Scientist: A tyrosine on one of the target's helices sits among several side chains of our starting minibinder. The target is the transcription regulator PadR N-terminal domain-containing protein: MNTKARKYIPLTEATYYILLSLVKPMHGYGIMQMVEEMTNGEVKLGPGTLYRNTTKLLKEKLIVEVASTDRKKCYELTPFGREVLELEYNRLQRSVRNGNSILGE

The binder starts as: ESILEEFLSALREAKNIEEQIETYRFFYEMAIEIYEEEEEDGDEFEELIEEMRRALEEFIEFYRRENRRNRRR

Here is the predicted structure of the unmutated complex.
């Protein structure tokens, strides 16, 4: 669909889970909690890692800031950010499929 | 690492005063969220914020002094 989005893949593990956590709007601390929960503690984002990632994602317009009723600064995916996320998801599915042919899954 | 240590690390990476202020704003909001979610002691929160504010002021002042010295060279 969009060759511009392809330059962003592969994502780092942190960036992938940050984008996943923003399929619905979420504030910064909530992103950290969601990533830890969905990965059963295997991925733990520190505040600094989150800051560097969200700053880059904002600059590249994969996410935007939105206001919330709680006065917390929230983020959400842009349509472009959603496209990048879906491309990475598809890349990972392809990698697993190819691996299954060798590892017997 | 503590949130203060991560803040200072990020603050050192800032390239100008605008980035220093944005760093402070992000970590200030993070500290508020941690305080609200983890029910930390209000005195500890106030101490953290005061340390962060003081560090920001020191980094801004240092940056301004370095720019003045560099212009003279």
């Amino acid at each position: 669909m969009n060759t511009k989005a392809r330059k962003y893949i592969p994502l780092t593990e942190a960036t992938y889970y940050i984008l996943l956590s923003l399929v619905k709007p979420m504030h910064g601390y909530g992103i950290m909690q969601m990533v830890e929960e969905m990965t059963n503690g295997e991925v733990k984002l520190g505040p600094g890692t989150l800051y560097r990632n969200t700053t880059k994602l904002l600059k590249e317009k994969l996410i935007v800031e939105v206001a919330s009723t709680d006065r917390k600064k929230c983020y959400e995916l842009t349509p472009f950010g959603r496209e990048v996320l879906e491309l990475e998801y598809n890349r990972l599915q392809r990698s697993v499929r190819n691996g299954n042919s060798i590892l017997g899954e | 690492e503590s949130i203060l240590e991560e803040f200072l690390s990020a603050l050192r990476e800032a390239k100008n005063i605008e980035e220093q202020i944005e760093t402070y704003r992000f970590f200030y909001e993070m500290a508020i969220e941690i305080y609200e979610e983890e029910e930390e002691d209000g005195d500890e929160f106030e101490e953290l914020i005061e340390e962060m504010r003081r560090a920001l002021e020191e980094f801004i002042e240092f940056y301004r002094r370095e720019n003045r010295r560099n212009r003279r060279r």

How does it meet that tyrosine?

Colleague: All structures and outcomes here are model predictions, with nothing measured. The tyrosine is target Y51, contacted by A10 on binder helix 1 and T23, F26 and F27 on helix 2. Further along helix 2, binder M30, E33, I34, E37 and E38 gather around target Y29.

Scientist: Would you expect E29A+E37K+E38Q to help the binder engage the target?

Colleague: No, predicted engagement seems unaffected, so the parent sequence stays. On helix 2, E29 only grazes target K73, while A29 rests against target K72. Binder K37 lies on target Y29 as the glutamate does, but Q38 gives up the hydrogen bond to that ring's residue. That bond appears dispensable in this combination.

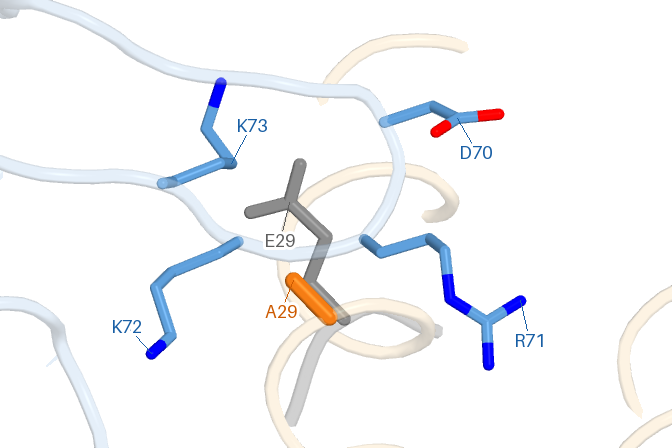
E29A near target R71, K72 and K73, with the old side chain gray, the new one orange and target residues blue. In every panel, a dashed line is a polar contact in that particular model; some don't hold up in repeat predictions, and the text doesn't count them.

Scientist: Evaluate E33V: better binder, worse binder, or equivalent?

Colleague: A worse binder, as modelled. E33, on helix 2, lies against target H27 and Y29 and hydrogen-bonds to the latter's backbone. Valine touches target Y29 and K72 but cannot make that bond. Binder A10 also loses target Y51, and binder M30 loses target G28. This suggests a longer polar side chain helps seat the helix.

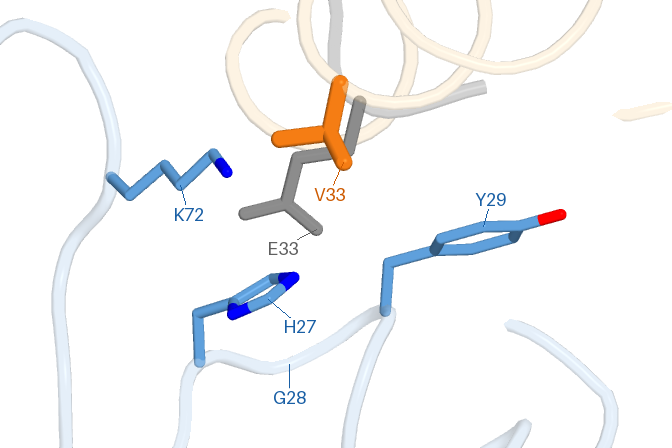
E33V beside target H27, G28, Y29 and K72.

Scientist: Rate E6K+E22D+E33R as positive, negative, or null for affinity.

Colleague: Strongly negative, by prediction, with no reliable placement of the binder. In the parent sequence, E6 on helix 1 contacts target G46 and P47 and hydrogen-bonds to the backbone of target G48, while binder E22 only brushes target Y51. Reversing the charge at 6 and 33 plausibly spoils both backbone bonds, but the edits aren't separable.

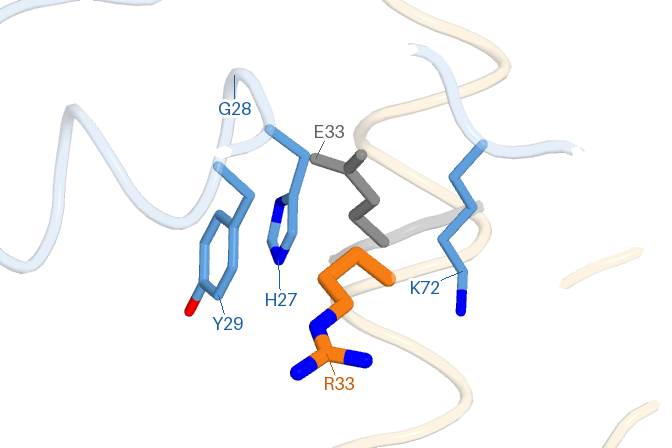
E33R with target H27, G28, Y29 and K72.

Scientist: Is complex formation favoured or disfavoured by F26V+E29D+E33R?

Colleague: Heavily disfavoured in the prediction, which again finds no dependable arrangement. F26, on helix 2, sits against target L50 and Y51, and valine may be too small to cover that surface. Binder E29 has little contact to lose. E33R recurs, though, so I can't blame the missing ring alone.

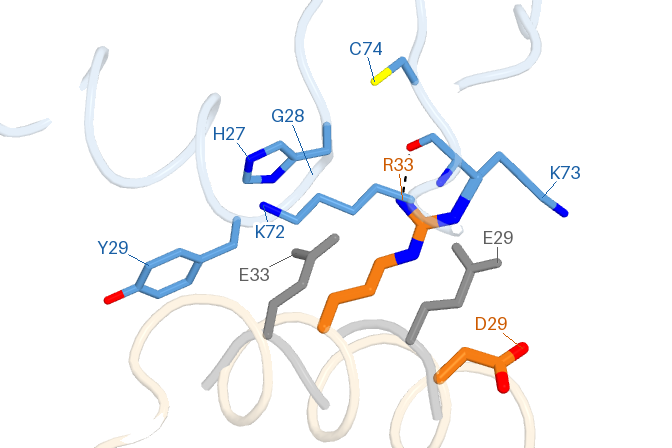
E33R and E29D near target H27, Y29, K72 and K73.

Scientist: Does E22Q+F26V+E36D make the association less stable?

Colleague: Yes, it is predicted to be far less stable, with no convincing docked position. On helix 2, E22 and E36 only skim target Y51 and K72, respectively. With position 33 unchanged this time, removing F26 from the target's hydrophobic surface is the leading suspect, though unproven.

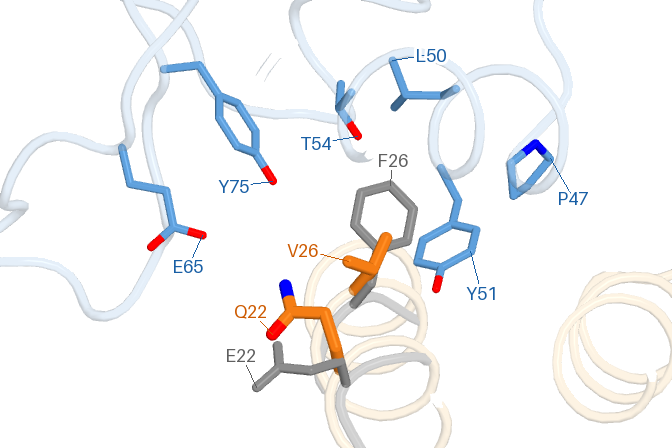
F26V and E22Q near target P47, L50 and Y51.

Scientist: What's the likely effect of E22W+E29Y+I34M?

Colleague: Likely no real change in predicted binding. Binder W22 reaches target Y51 and L58 and hydrogen-bonds to target T55. The binder's new Y29 spreads over target R71, K72 and K73, and M34 keeps the contact with target Y29. However, binder E13 loses its salt bridge to target R52, binder M30 leaves target P47, and binder R25 approaches the like-charged target K73. Gains and losses may cancel, and the parent sequence stays.

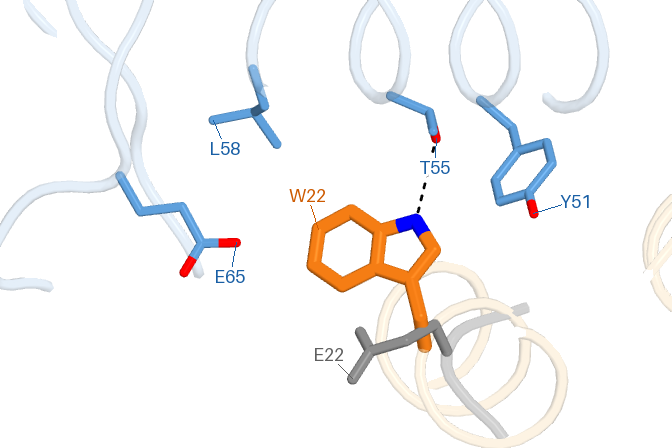
E22W with target Y51, T55 and L58.

Scientist: Would you expect M30L to help engagement?

Colleague: Yes, the model says it should help, and this variant becomes the parent sequence. M30, on helix 2, touches target G28, Y29, M32 and P47. Leucine keeps all but G28, and its branched, less flexible side chain may fit this hydrophobic patch better. Binder E37 gains a hydrogen bond to target Q33 and a salt bridge to target K72, although binder E13 loses its bridge to target R52.

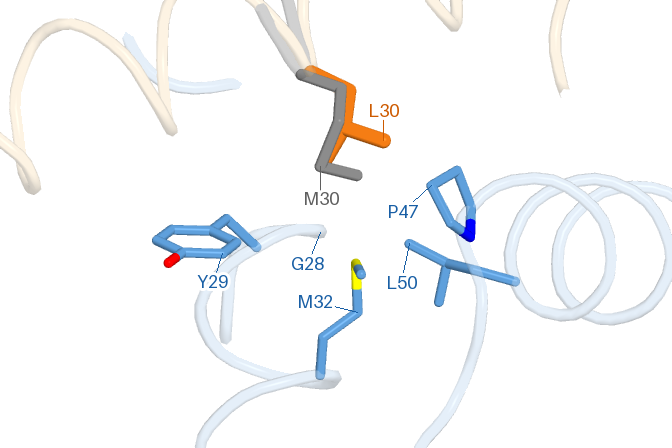
M30L among target G28, Y29, M32 and P47.

Scientist: Is I3F+A10P+I34T better, worse, or equivalent?

Colleague: Equivalent by prediction, so it isn't kept. On helix 1, F3 settles on target P47, which isoleucine hardly reaches, and P10 keeps alanine's contact with target Y51. Binder T34 still meets target Y29, while binder E37 loses its bond to target Q33. Proline usually strains a helix, so its tolerance in this combination is surprising.

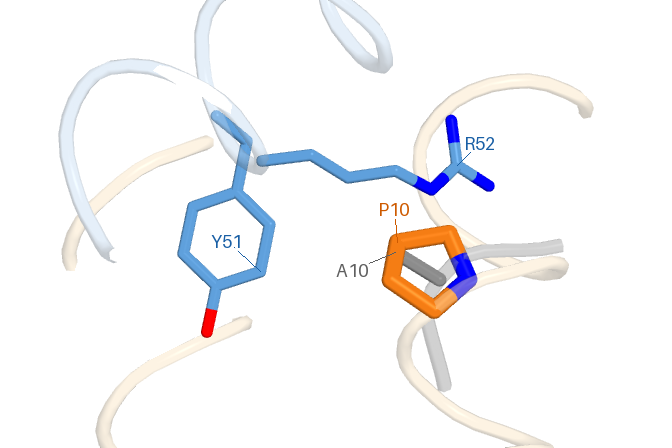
A10P beside target Y51 and R52.

Scientist: How would you rate I34L for affinity?

Colleague: Strongly negative, most likely, going by the model. Both side chains lie against target Y29 from helix 2. Binder E37 loses its bond to target Q33, and binder E33 gains one to target H27. These small shifts don't explain so large a drop, especially as methionine and threonine are tolerated here alongside other edits.

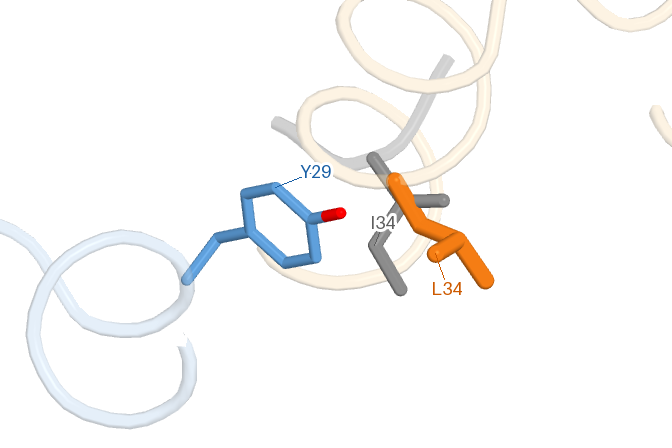
I34L next to target Y29.

Scientist: Does I3E+L30Y+E36D favour or disfavour complex formation?

Colleague: It is predicted to disfavour it severely, leaving the binder's position unresolved. Tyrosine may be too bulky and polar for L30's place among target Y29, M32 and P47. But shortening binder E36 could also break its salt bridge to target R71, and I3E puts a charge near target P47, so the cause is uncertain.

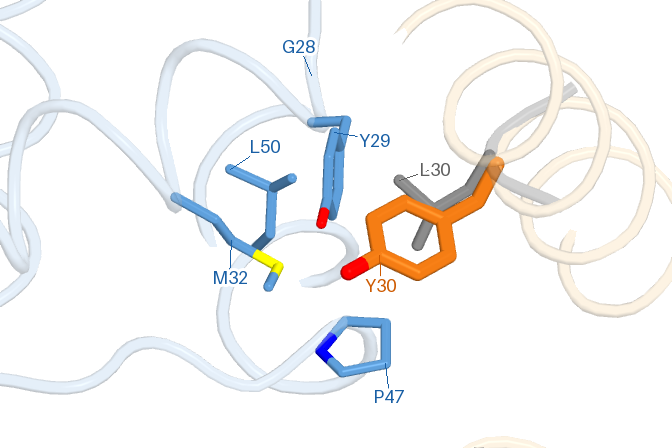
L30Y among target Y29, M32, P47 and L50.

Scientist: Does A10V+T23A+E33Q make the association less stable?

Colleague: No, the computed association becomes more stable, and this is the new parent sequence. Binder V10 and A23 both touch target Y51, although position 23 loses its hydrogen bond there. Binder Q33 keeps the contacts with target H27 and Y29, including the bond to Y29's backbone, but drops one to target G28. Binder S9 and E13 gain a hydrogen bond and a salt bridge, respectively, to target R52. Nonpolar surroundings may suit the target's Y51, but no single edit earns the credit.

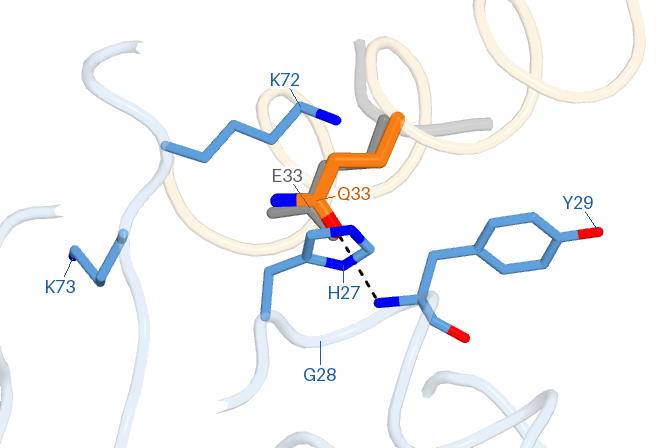
E33Q beside target H27, G28 and Y29.

Scientist: What effect is E13K likely to have?

Colleague: Likely a loss in modelled binding. On helix 1, E13's salt bridge with target R52 gives way to two positive charges close together, and binder S9 loses its bond to that arginine. Binder I3 gains contact with target P47. Since earlier variants lose the bridge without a net penalty, repulsion is probably part of the cost.

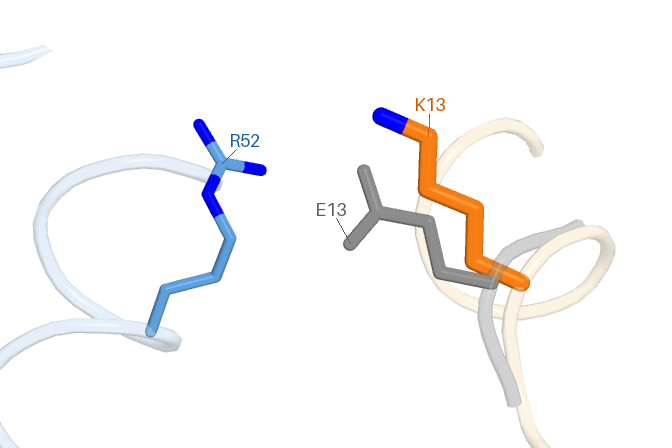
E13K near target R52.

Scientist: Would you expect E29D+E44A+E50A to help engagement?

Colleague: No, engagement is predicted to be about the same, and the parent sequence stays. Binder E29 only grazes target K72 and K73, and aspartate grazes just K73. Positions 44 and 50, on binder helix 3, have no lasting target contact before or after. Binder E37 loses a hydrogen bond to target H27 at no evident cost.

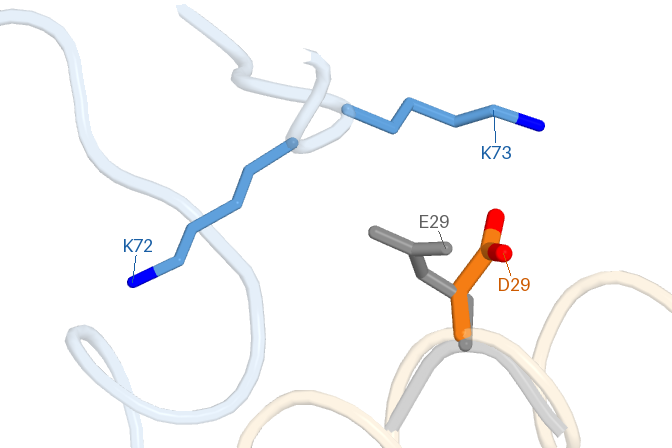
E29D near target K72 and K73.

Scientist: Evaluate Q20L+I21E+E22N: better, worse, or equivalent?

Colleague: A better binder, by prediction, and it becomes the parent sequence. All three sit early in helix 2. Positions 20 and 21 make no persistent target contact in either form, and N22 brushes target Y51 as lightly as glutamate does. The contacts don't explain the gain, and an effect on the binder's own fold is only a guess.

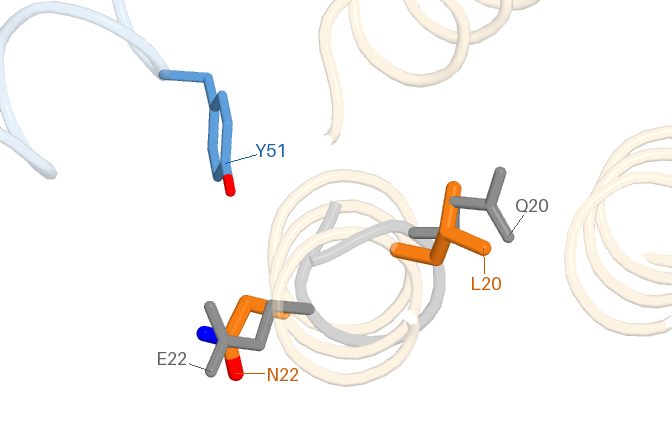
E22N and Q20L with target Y51.

Scientist: Rate F26L+E29K+Q33F for affinity.

Colleague: Very negative in the model, with no trustworthy binding position. Leucine removes the ring that binder F26 lays on target L50 and Y51. Phenylalanine cannot replace binder Q33's bond to the backbone of target Y29, and lysine at binder 29 adds positive charge near target K73. Any of these could contribute.

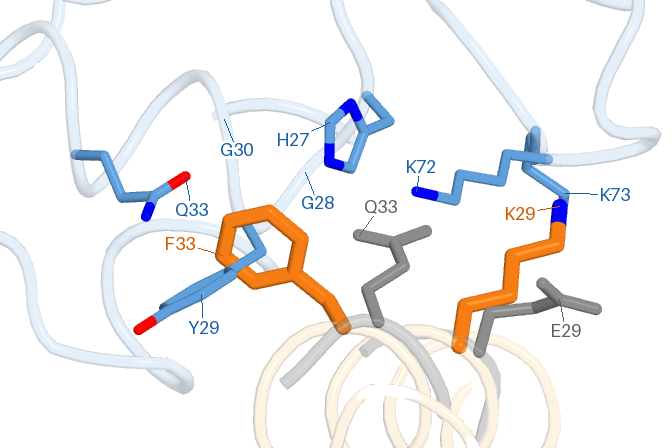
Q33F and E29K, with the variant laid onto the earlier design's pose, near target H27, Y29, K72 and K73.

Scientist: Is complex formation favoured or disfavoured by F27Y?

Colleague: Strongly disfavoured, as computed. F27, on helix 2, sits against target P47 and Y51. The tyrosine lands on target Y29 instead, and binder E6 loses target P47, indicating a shifted binder. I infer that the original spot lacks room or a hydrogen-bonding partner for the added hydroxyl.

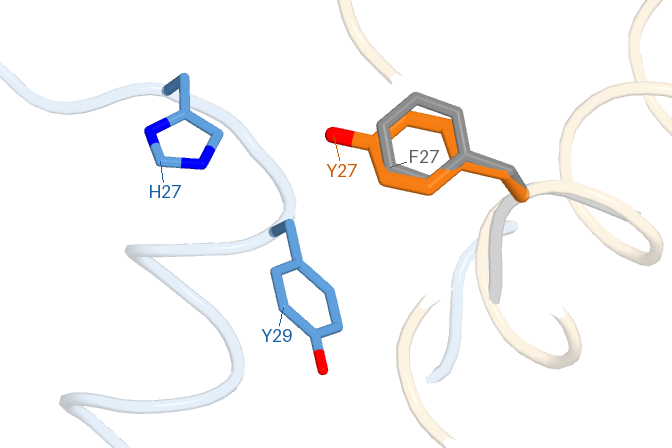
F27Y, with the old binder laid onto the new pose, near target H27 and Y29.

Scientist: Does E38K+E39G+M52L make the association less stable?

Colleague: No, predicted stability is about the same, so it isn't carried forward. At the end of helix 2, K38 loses glutamate's hydrogen bond and only skims target Y29, while binder Q33 gains a bond to target H27. Binder positions 39, in a loop, and 52, on helix 3, have no regular target contact either way. The bond from 38 again looks optional.

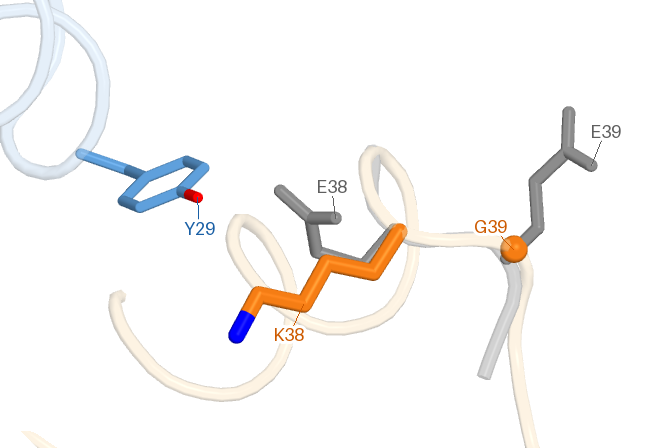
E38K and E39G near target Y29.

Scientist: Which design comes out best overall?

Colleague: The one carrying A10V+Q20L+I21E+E22N+T23A+M30L+E33Q. It is predicted to bind far better than the start, with a confidently modelled interface: ESILEEFLSVLREAKNIEELENAYRFFYELAIQIYEEEEEDGDEFEELIEEMRRALEEFIEFYRRENRRNRRR

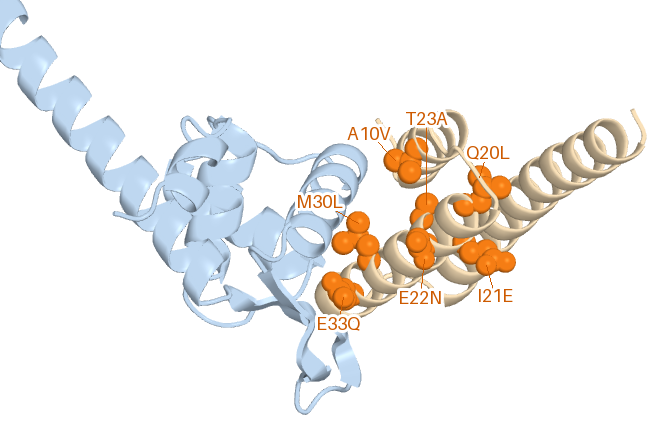
The final complex, with the target pale blue, the binder pale orange and side chains that differ from the start as orange spheres.

Scientist: So what does this target want from a binder?

Colleague: The predictions favour a hydrophobic centre on binder helix 2: F26 against target L50 and Y51, F27 against target P47 and Y51, and L30 among target Y29, M32 and P47. Small nonpolar residues at binder 10 and 23 suit target Y51, and binder I34 rests on target Y29.

Around that centre, they favour polar groups that reach the target's backbone, with binder E6 bonding to G48 and binder Q33 to Y29. Binder S9 and E13 complement target R52, while binder 29, 37 and 38 appear more forgiving.

They argue against lysine at binder 13, tyrosine at 27, valine at 33 and leucine at 34, each unfavourable alone. Smaller side chains at 26, tyrosine at 30, lysine at 6 and arginine or phenylalanine at 33 also look risky, though that evidence comes only from combined edits.